# Designing a minibinder against muscle fatty acid-binding protein

The target is muscle fatty acid-binding protein: MALSGVFGKKYKLEKSDKFDEYMKALGVGLVTRKMGNAVSPVVELTKNDDEYTLSSSSTFKNVVLKFKPGVEFDQETPDGRKVKATITVDGNTLHEVQKDPSSGKETVIDRTFTDDEVKMVMSVDNITATRIYKIQA

The starting design is a 76-residue helical minibinder: DNADLNEYIRVLEDVIELEKSKKNPSQRFIEGLEIILAKLIFVRDRITNPVVKERLFRSLARELFELVKEYEAAQQ

Backbone model:
């Protein structure tokens, strides 16, 4: 599956596993975690020249990441952490490493795109969380 | 869409009850949540224009995020 085949497709969150534990390990407060667990964002990936745009949209919050593969950028996560992020592309998988200077923690986020789904695997410490997004009609 | 509104209303009701049950509840947080909750219910039940409804919901969601951020910073 070529990544270019998924550009512009929209995928809505359908399932989460251990996302609350992942957020808790990152120090995210209880109320923020409850709000985060209540939304089902829609994700989209596009590319213009050598720059990718990865968006996550909900009625609560829109997050837009613009990146060039391998080039570190500053990011504020939806829960308010300020991190240094680098995203690389390996086939149909986006591999993101986030480094939080305040906590010293690193998180790894892998997003694997196919025609009908995005599988997001998030790791911090010894916690691995999974979120499955399905293609919107 | 009312699905996200209903989820947020449910979360706020839950959080208000959790805070009220605490040994040292924050009255500021409870009152702030109750105001936002009432407005979310109004938007869900009385606003029929979907563009206006989404705009109002997003505005309330931003207010909620800031209130929660302030509260959680004070808990650290």
């Amino acid at each position: 599956m070529a990544l270019s085949g998924v550009f512009g497709k929209k995928y809505k969150l359908e399932k989460s596993d251990k996302f609350d534990e992942y957020m808790k390990a990152l120090g995210v407060g209880l109320v923020t975690r409850k709000m985060g667990n209540a939304v089902s964002p829609v994700v989209e990936l596009t590319k213009n020249d050598d720059e990718y745009t990865l968006s996550s949209s909900s009625t609560f919050k829109n997050v837009v990441l613009k990146f060039k593969p391998g080039v570190e950028f500053d990011q504020e996560t939806p829960d308010g952490r300020k991190v240094k992020a680098t995203i690389t592309v390996d086939g149909n998988t986006l591999h993101e490493v986030q480094k939080d200077p305040s906590s010293g923690k690193e998180t790894v986020i892998d997003r694997t795109f196919t025609d009908d789904e995005v599988k997001m695997v998030m790791s911090v410490d010894n916690i691995t969380a999974t979120r499955i997004y399905k293609i919107q009609a | 869409d009312n699905a996200d509104l209903n989820e947020y209303i449910r979360v706020l009701e839950d959080v208000i009850e959790l805070e009220k049950s605490k040994k040292n509840p924050s009255q500021r947080f409870i009152e702030g949540l109750e105001i936002i909750l009432a407005k979310l219910i109004f938007v869900r039940d009385r606003i029929t224009n979907p563009v206006v409804k989404e705009r109002l919901f997003r505005s309330l969601a931003r207010e909620l995020f800031e209130l929660v951020k302030e509260y959680e910073a004070a808990q650290q």

The site has a helical side, including target Val31, Lys34 and Met35, and a loop carrying target Thr59 and Phe60. The binder meets both mainly through its first and third helices. All structures and effects on binding here are computed, and none has been tested experimentally. Each step mutates the parent sequence, meaning the best design so far, and is compared with it.

## E72K

What happens when Glu72, in the binder's third helix, becomes lysine?

Predicted affinity decreases sharply. Glu72 packs against target Gly29 and hydrogen-bonds to the backbone of Leu30, Val31 and Thr32, as well as the Thr32 side chain. With lysine, the model cannot place the binder reliably. A carboxylate suits the exposed backbone NH groups at the start of a helix, so reversing the charge probably removes an anchor.

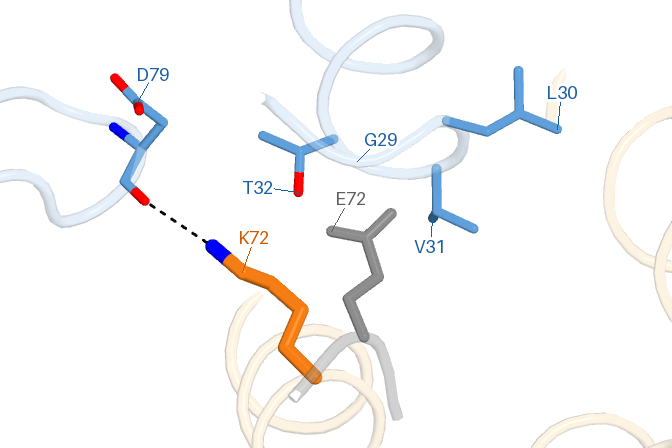
E72K near target Gly29, Leu30, Val31 and Thr32, with the old side chain gray, the new one orange and target residues blue. In every panel, a dashed line is a polar contact in that particular model; some don't hold up in repeat predictions, and the text doesn't count them.

## L64K

How does lysine fare in place of Leu64, on the same helix?

It ranks far lower. Both side chains pack against target Met35, but neighboring contacts rearrange, and binder Val68 loses its hold on that methionine. The likely cost is placing a charge in a nonpolar patch.

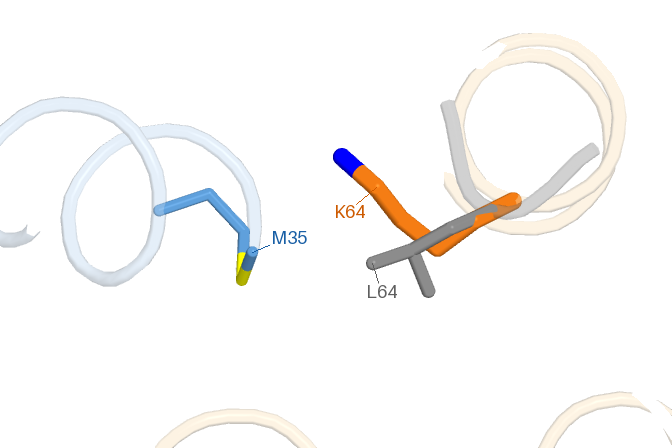
L64K beside target Met35.

## V68S

What does serine do one turn along, at binder Val68?

V68S is expected to reduce affinity greatly. Valine touches target Val31 and Met35, whereas serine reaches only Val31, and binder Glu72 loses its hydrogen bonds to Thr32. Valine's nonpolar bulk may both fill the interface and steady that nearby anchor.

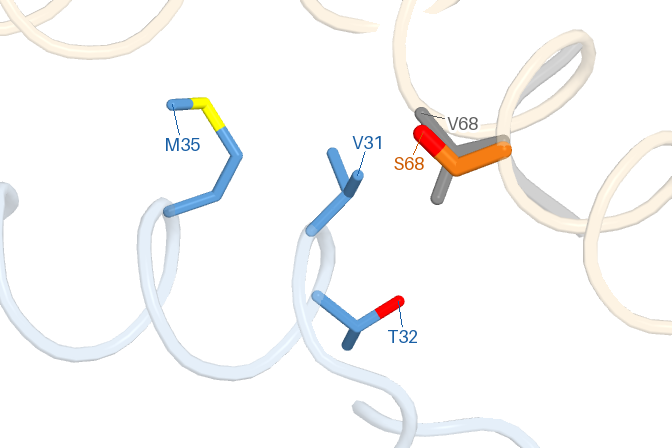
V68S with target Val31, Thr32 and Met35.

## A61Q

What if Ala61, in the binder's third helix, becomes glutamine?

The mutant scores below the parent sequence. Alanine rests against target Phe60, while glutamine instead packs on Thr59 and hydrogen-bonds to its backbone. Binder Arg58 loses its packing there. The new bond apparently cannot pay for a longer side chain so close to the loop.

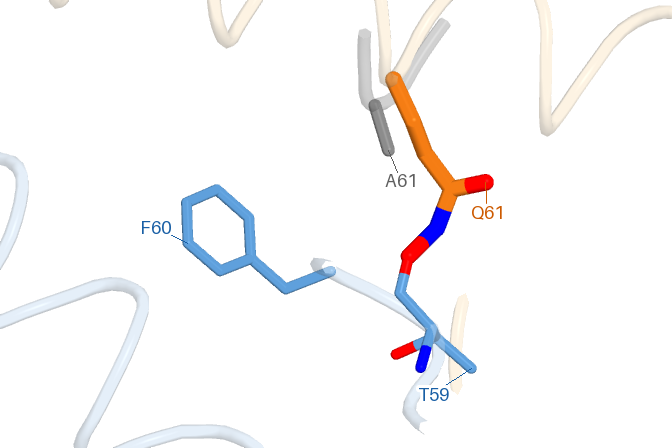
A61Q beside target Thr59 and Phe60.

## A61G

And what does glycine do at that position?

Predicted affinity increases. Glycine only grazes target Phe60, but binder Leu40 and Phe57 now pack against that ring, and binder Asp4 gains a salt bridge to target Lys12. The binder's Asp14 salt bridge to Lys34 and Arg58 packing on Thr59 are lost. Removing the methyl group may let the loop settle more comfortably. A61G joins the parent sequence.

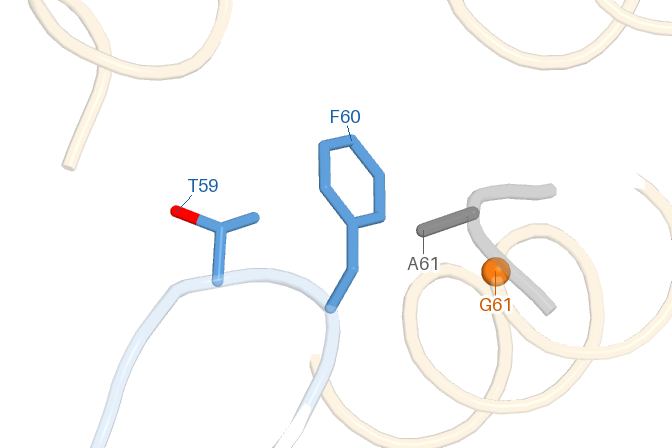
A61G beside target Thr59 and Phe60.

## Y71P

How does the binder respond to proline at Tyr71, late in its third helix?

It ranks much worse. Tyrosine packs against target Val31, while proline makes no lasting contact. The binder also shifts, losing the Asp4 salt bridge and Tyr8's packing on target Ala38 and Phe60. Proline lacks a backbone NH and probably distorts the helix right beside Glu72.

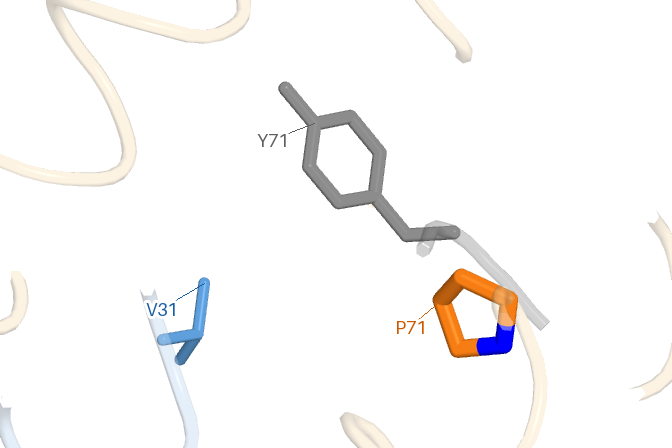
Y71P near target Val31.

## L18V

What follows from replacing Leu18, in the binder's first helix, with valine?

Predicted affinity is essentially unchanged. Leucine only brushes target Leu30, and valine has no persistent contact, although binder Asp14 regains its salt bridge to target Lys34. This position seems peripheral, and the parent sequence keeps leucine.

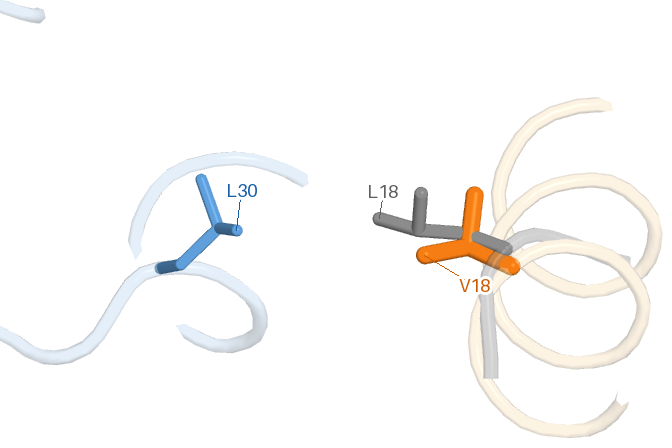
L18V near target Leu30.

## L5Y

What is the effect of tyrosine at Leu5, early in the same helix?

L5Y ranks lower. Leucine makes glancing contact with target Phe60, and tyrosine packs against Thr59 instead. The contacts do not explain the decline, but they show that added packing need not improve a design.

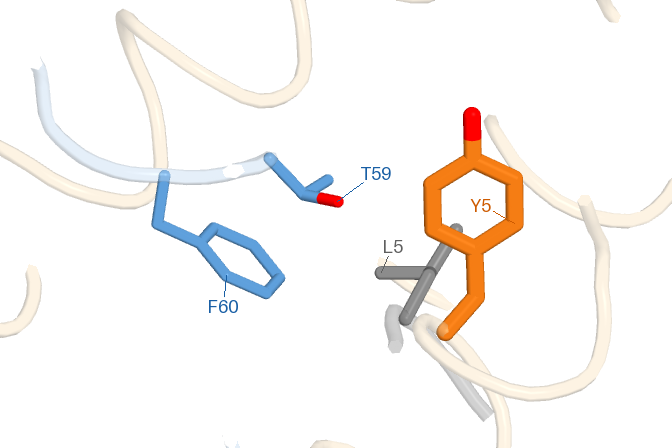
L5Y beside target Thr59 and Phe60.

## E72Q

How does glutamine compare with glutamate at binder position 72?

It scores far below the parent sequence. Glutamine keeps a hydrogen bond to target Thr32 but loses the Gly29 packing and the backbone bonds to Leu30, Val31 and Thr32. Since it is nearly the same size as glutamate, this result and E72K together suggest that the negative carboxylate is what matters.

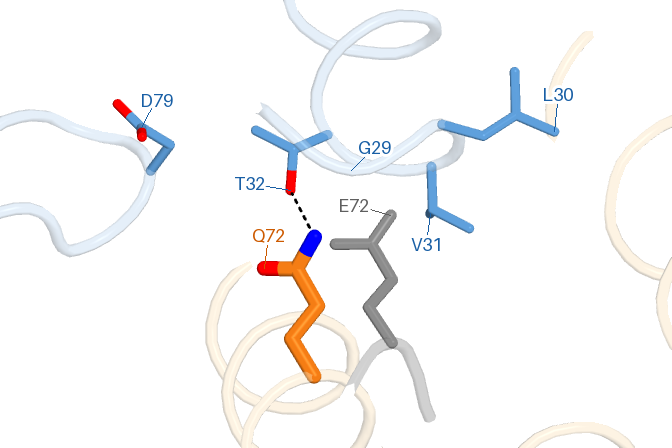
E72Q with target Gly29, Leu30, Val31 and Thr32.

## L12K

What happens with lysine at Leu12, in the binder's first helix?

Predicted affinity decreases steeply. Lysine still touches target Met35, as leucine does, but binder Tyr8 loses its packing on Met35 and Ala38. As with L64K, a charge beside this methionine appears to unsettle the nonpolar cluster.

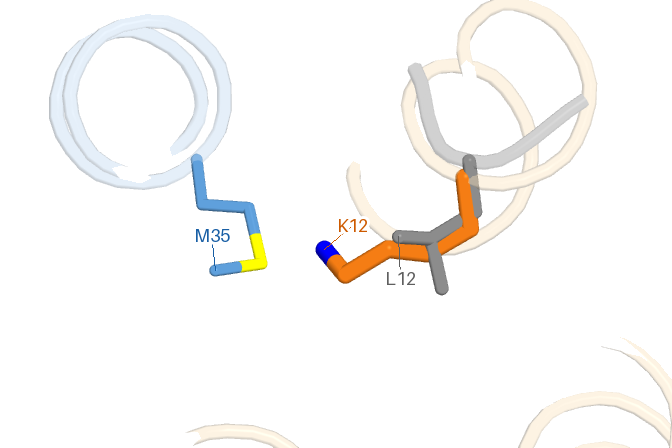
L12K beside target Met35.

## Y8K

How does lysine perform one turn earlier, at binder Tyr8?

This mutation is expected to reduce affinity. Tyrosine spans target Met35, Ala38, Val39 and Phe60. Lysine keeps all but Ala38 and adds a hydrogen bond to the Met35 backbone, yet a flexible, charged chain probably fills this space less well than a broad ring.

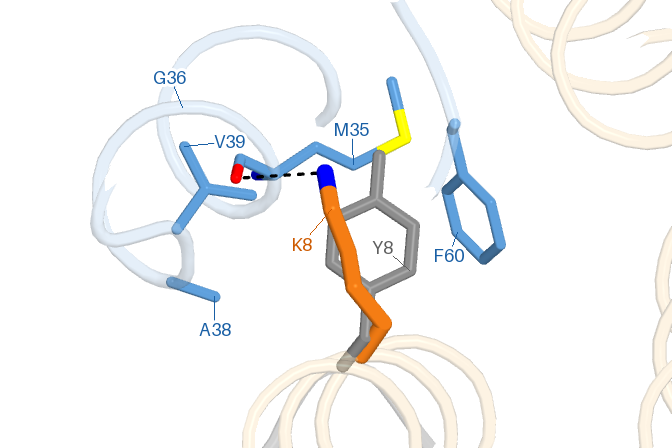
Y8K among target Met35, Ala38, Val39 and Phe60.

## Y71M

What does methionine do in place of binder Tyr71?

The design ranks worse. Methionine fails to maintain tyrosine's contact with target Val31. Binder Phe29 also loses Val31, and binder Phe65 loses target Lys61. Methionine suits helices, so the ring itself seems to matter here, beyond any backbone damage from proline.

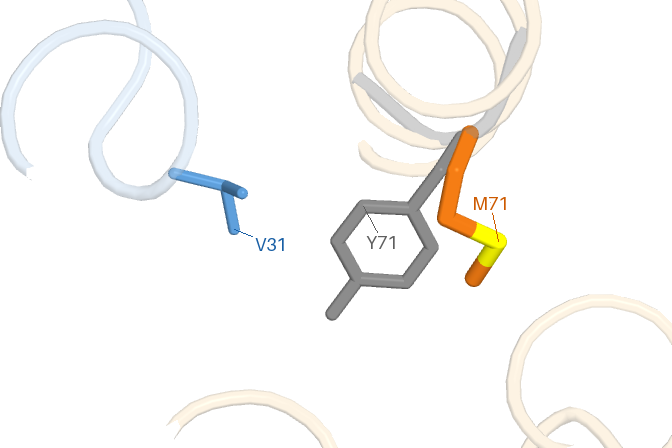
Y71M near target Val31.

## D4L

What if Asp4, near the start of the binder's first helix, becomes leucine?

D4L ranks far lower. Aspartate forms a salt bridge with target Lys12, whereas leucine merely skims Ala38 and Thr59. The binder also loses Leu40's packing on Phe60 and Tyr71's on Val31. This edge of the site seems to prefer a polar partner.

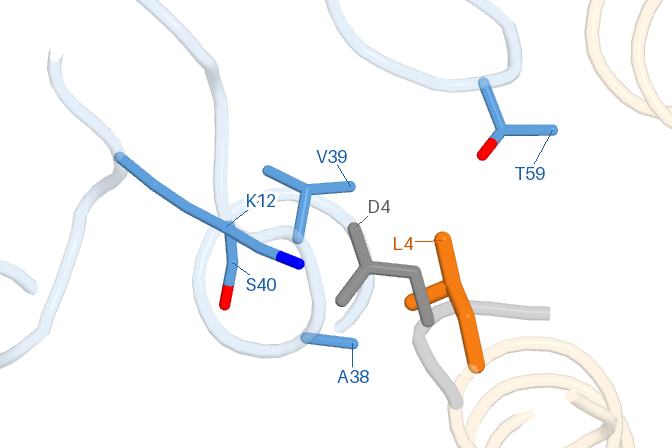
D4L with target Lys12, Ala38 and Thr59.

## F65Y

What comes of adding a hydroxyl to Phe65, in the binder's third helix?

F65Y is expected to enhance affinity. Phenylalanine packs against target Met35 and Lys61. Tyrosine packs against Phe60 and Lys61 and hydrogen-bonds to the backbone of target Pro78. Binder Tyr8 also trades its packing on Ala38 and Phe60 for packing on Thr59 and hydrogen bonds to Thr59 and the Phe60 backbone. The gain plausibly reflects both the hydroxyl's bond and this rearrangement. F65Y is carried forward alongside A61G.

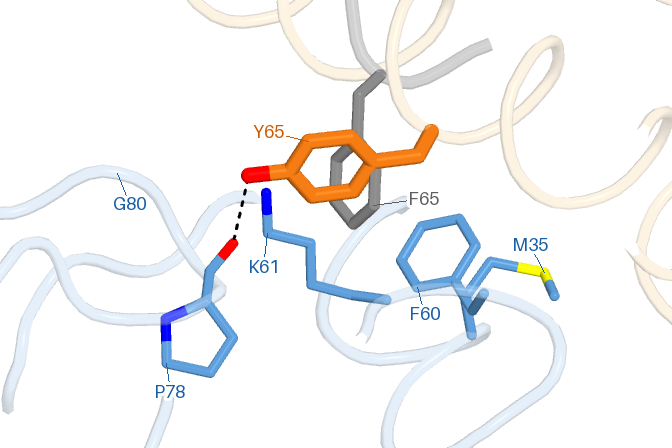
F65Y with target Met35, Phe60, Lys61 and Pro78.

## G61A

With Tyr65 in place, what does restoring alanine at binder position 61 do?

Predicted affinity decreases greatly. Glycine lightly touches target Thr59 and Phe60, and alanine grazes only Thr59. Binder Tyr8 regains packing on Phe60 but loses its hydrogen bond and packing with Thr59, while binder Leu64 loses Phe60. Even a methyl group appears to obstruct this arrangement, so glycine stays.

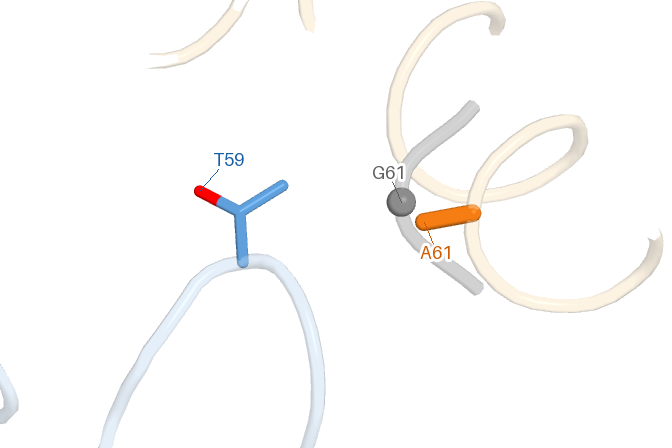
G61A near target Thr59.

## R62S

What about serine at the adjacent binder residue, Arg62?

It ranks about level with the parent sequence. Both side chains make only marginal contact with target Thr59 and Phe60, suggesting that arginine's length and charge contribute little. The mutation is not kept.

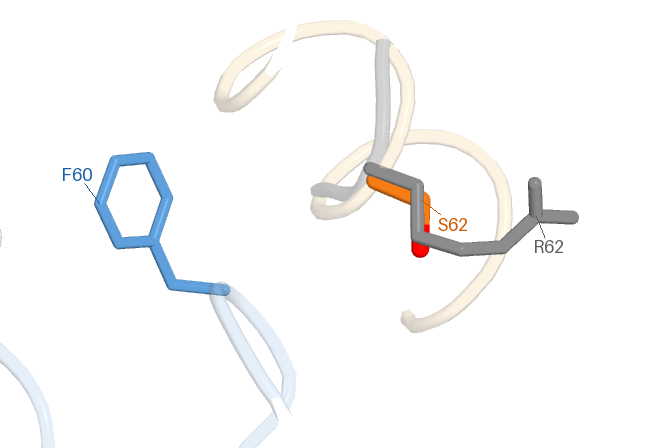
R62S near target Phe60.

## The resulting design

The best design combines A61G and F65Y, ranks far higher than the start and has a confidently predicted interface: DNADLNEYIRVLEDVIELEKSKKNPSQRFIEGLEIILAKLIFVRDRITNPVVKERLFRSLGRELYELVKEYEAAQQ

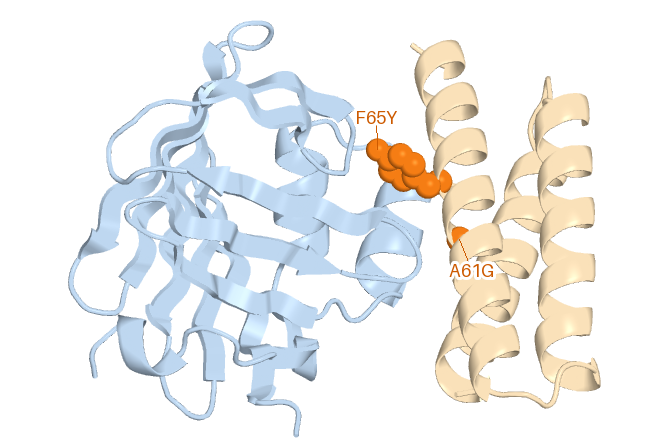
The final complex, with the target pale blue, the binder pale orange and the side chains that differ from the start as orange spheres.

## What this target wants from a binder

On the helical side of the site, the predictions favor glutamate at binder position 72, bonding to the backbone of target Leu30 through Thr32. Around target Val31 and Met35, they favor nonpolar side chains at binder positions 12, 64 and 68, and the tyrosine ring at 71.

At the target's Thr59 and Phe60 loop, they favor glycine at binder position 61, with tyrosines at 8 and 65 that combine packing with hydrogen bonds. Aspartate is preferred to leucine at binder position 4, although its salt bridge is not among the final design's contacts. Binder positions 18 and 62 tolerate the mutations tried.

The models argue against lysine beside target Met35, loss of the carboxylate at binder position 72, serine at 68, proline at 71, tyrosine at 5, and added bulk at 61. A new contact is best judged together with what the neighboring residues gain or lose.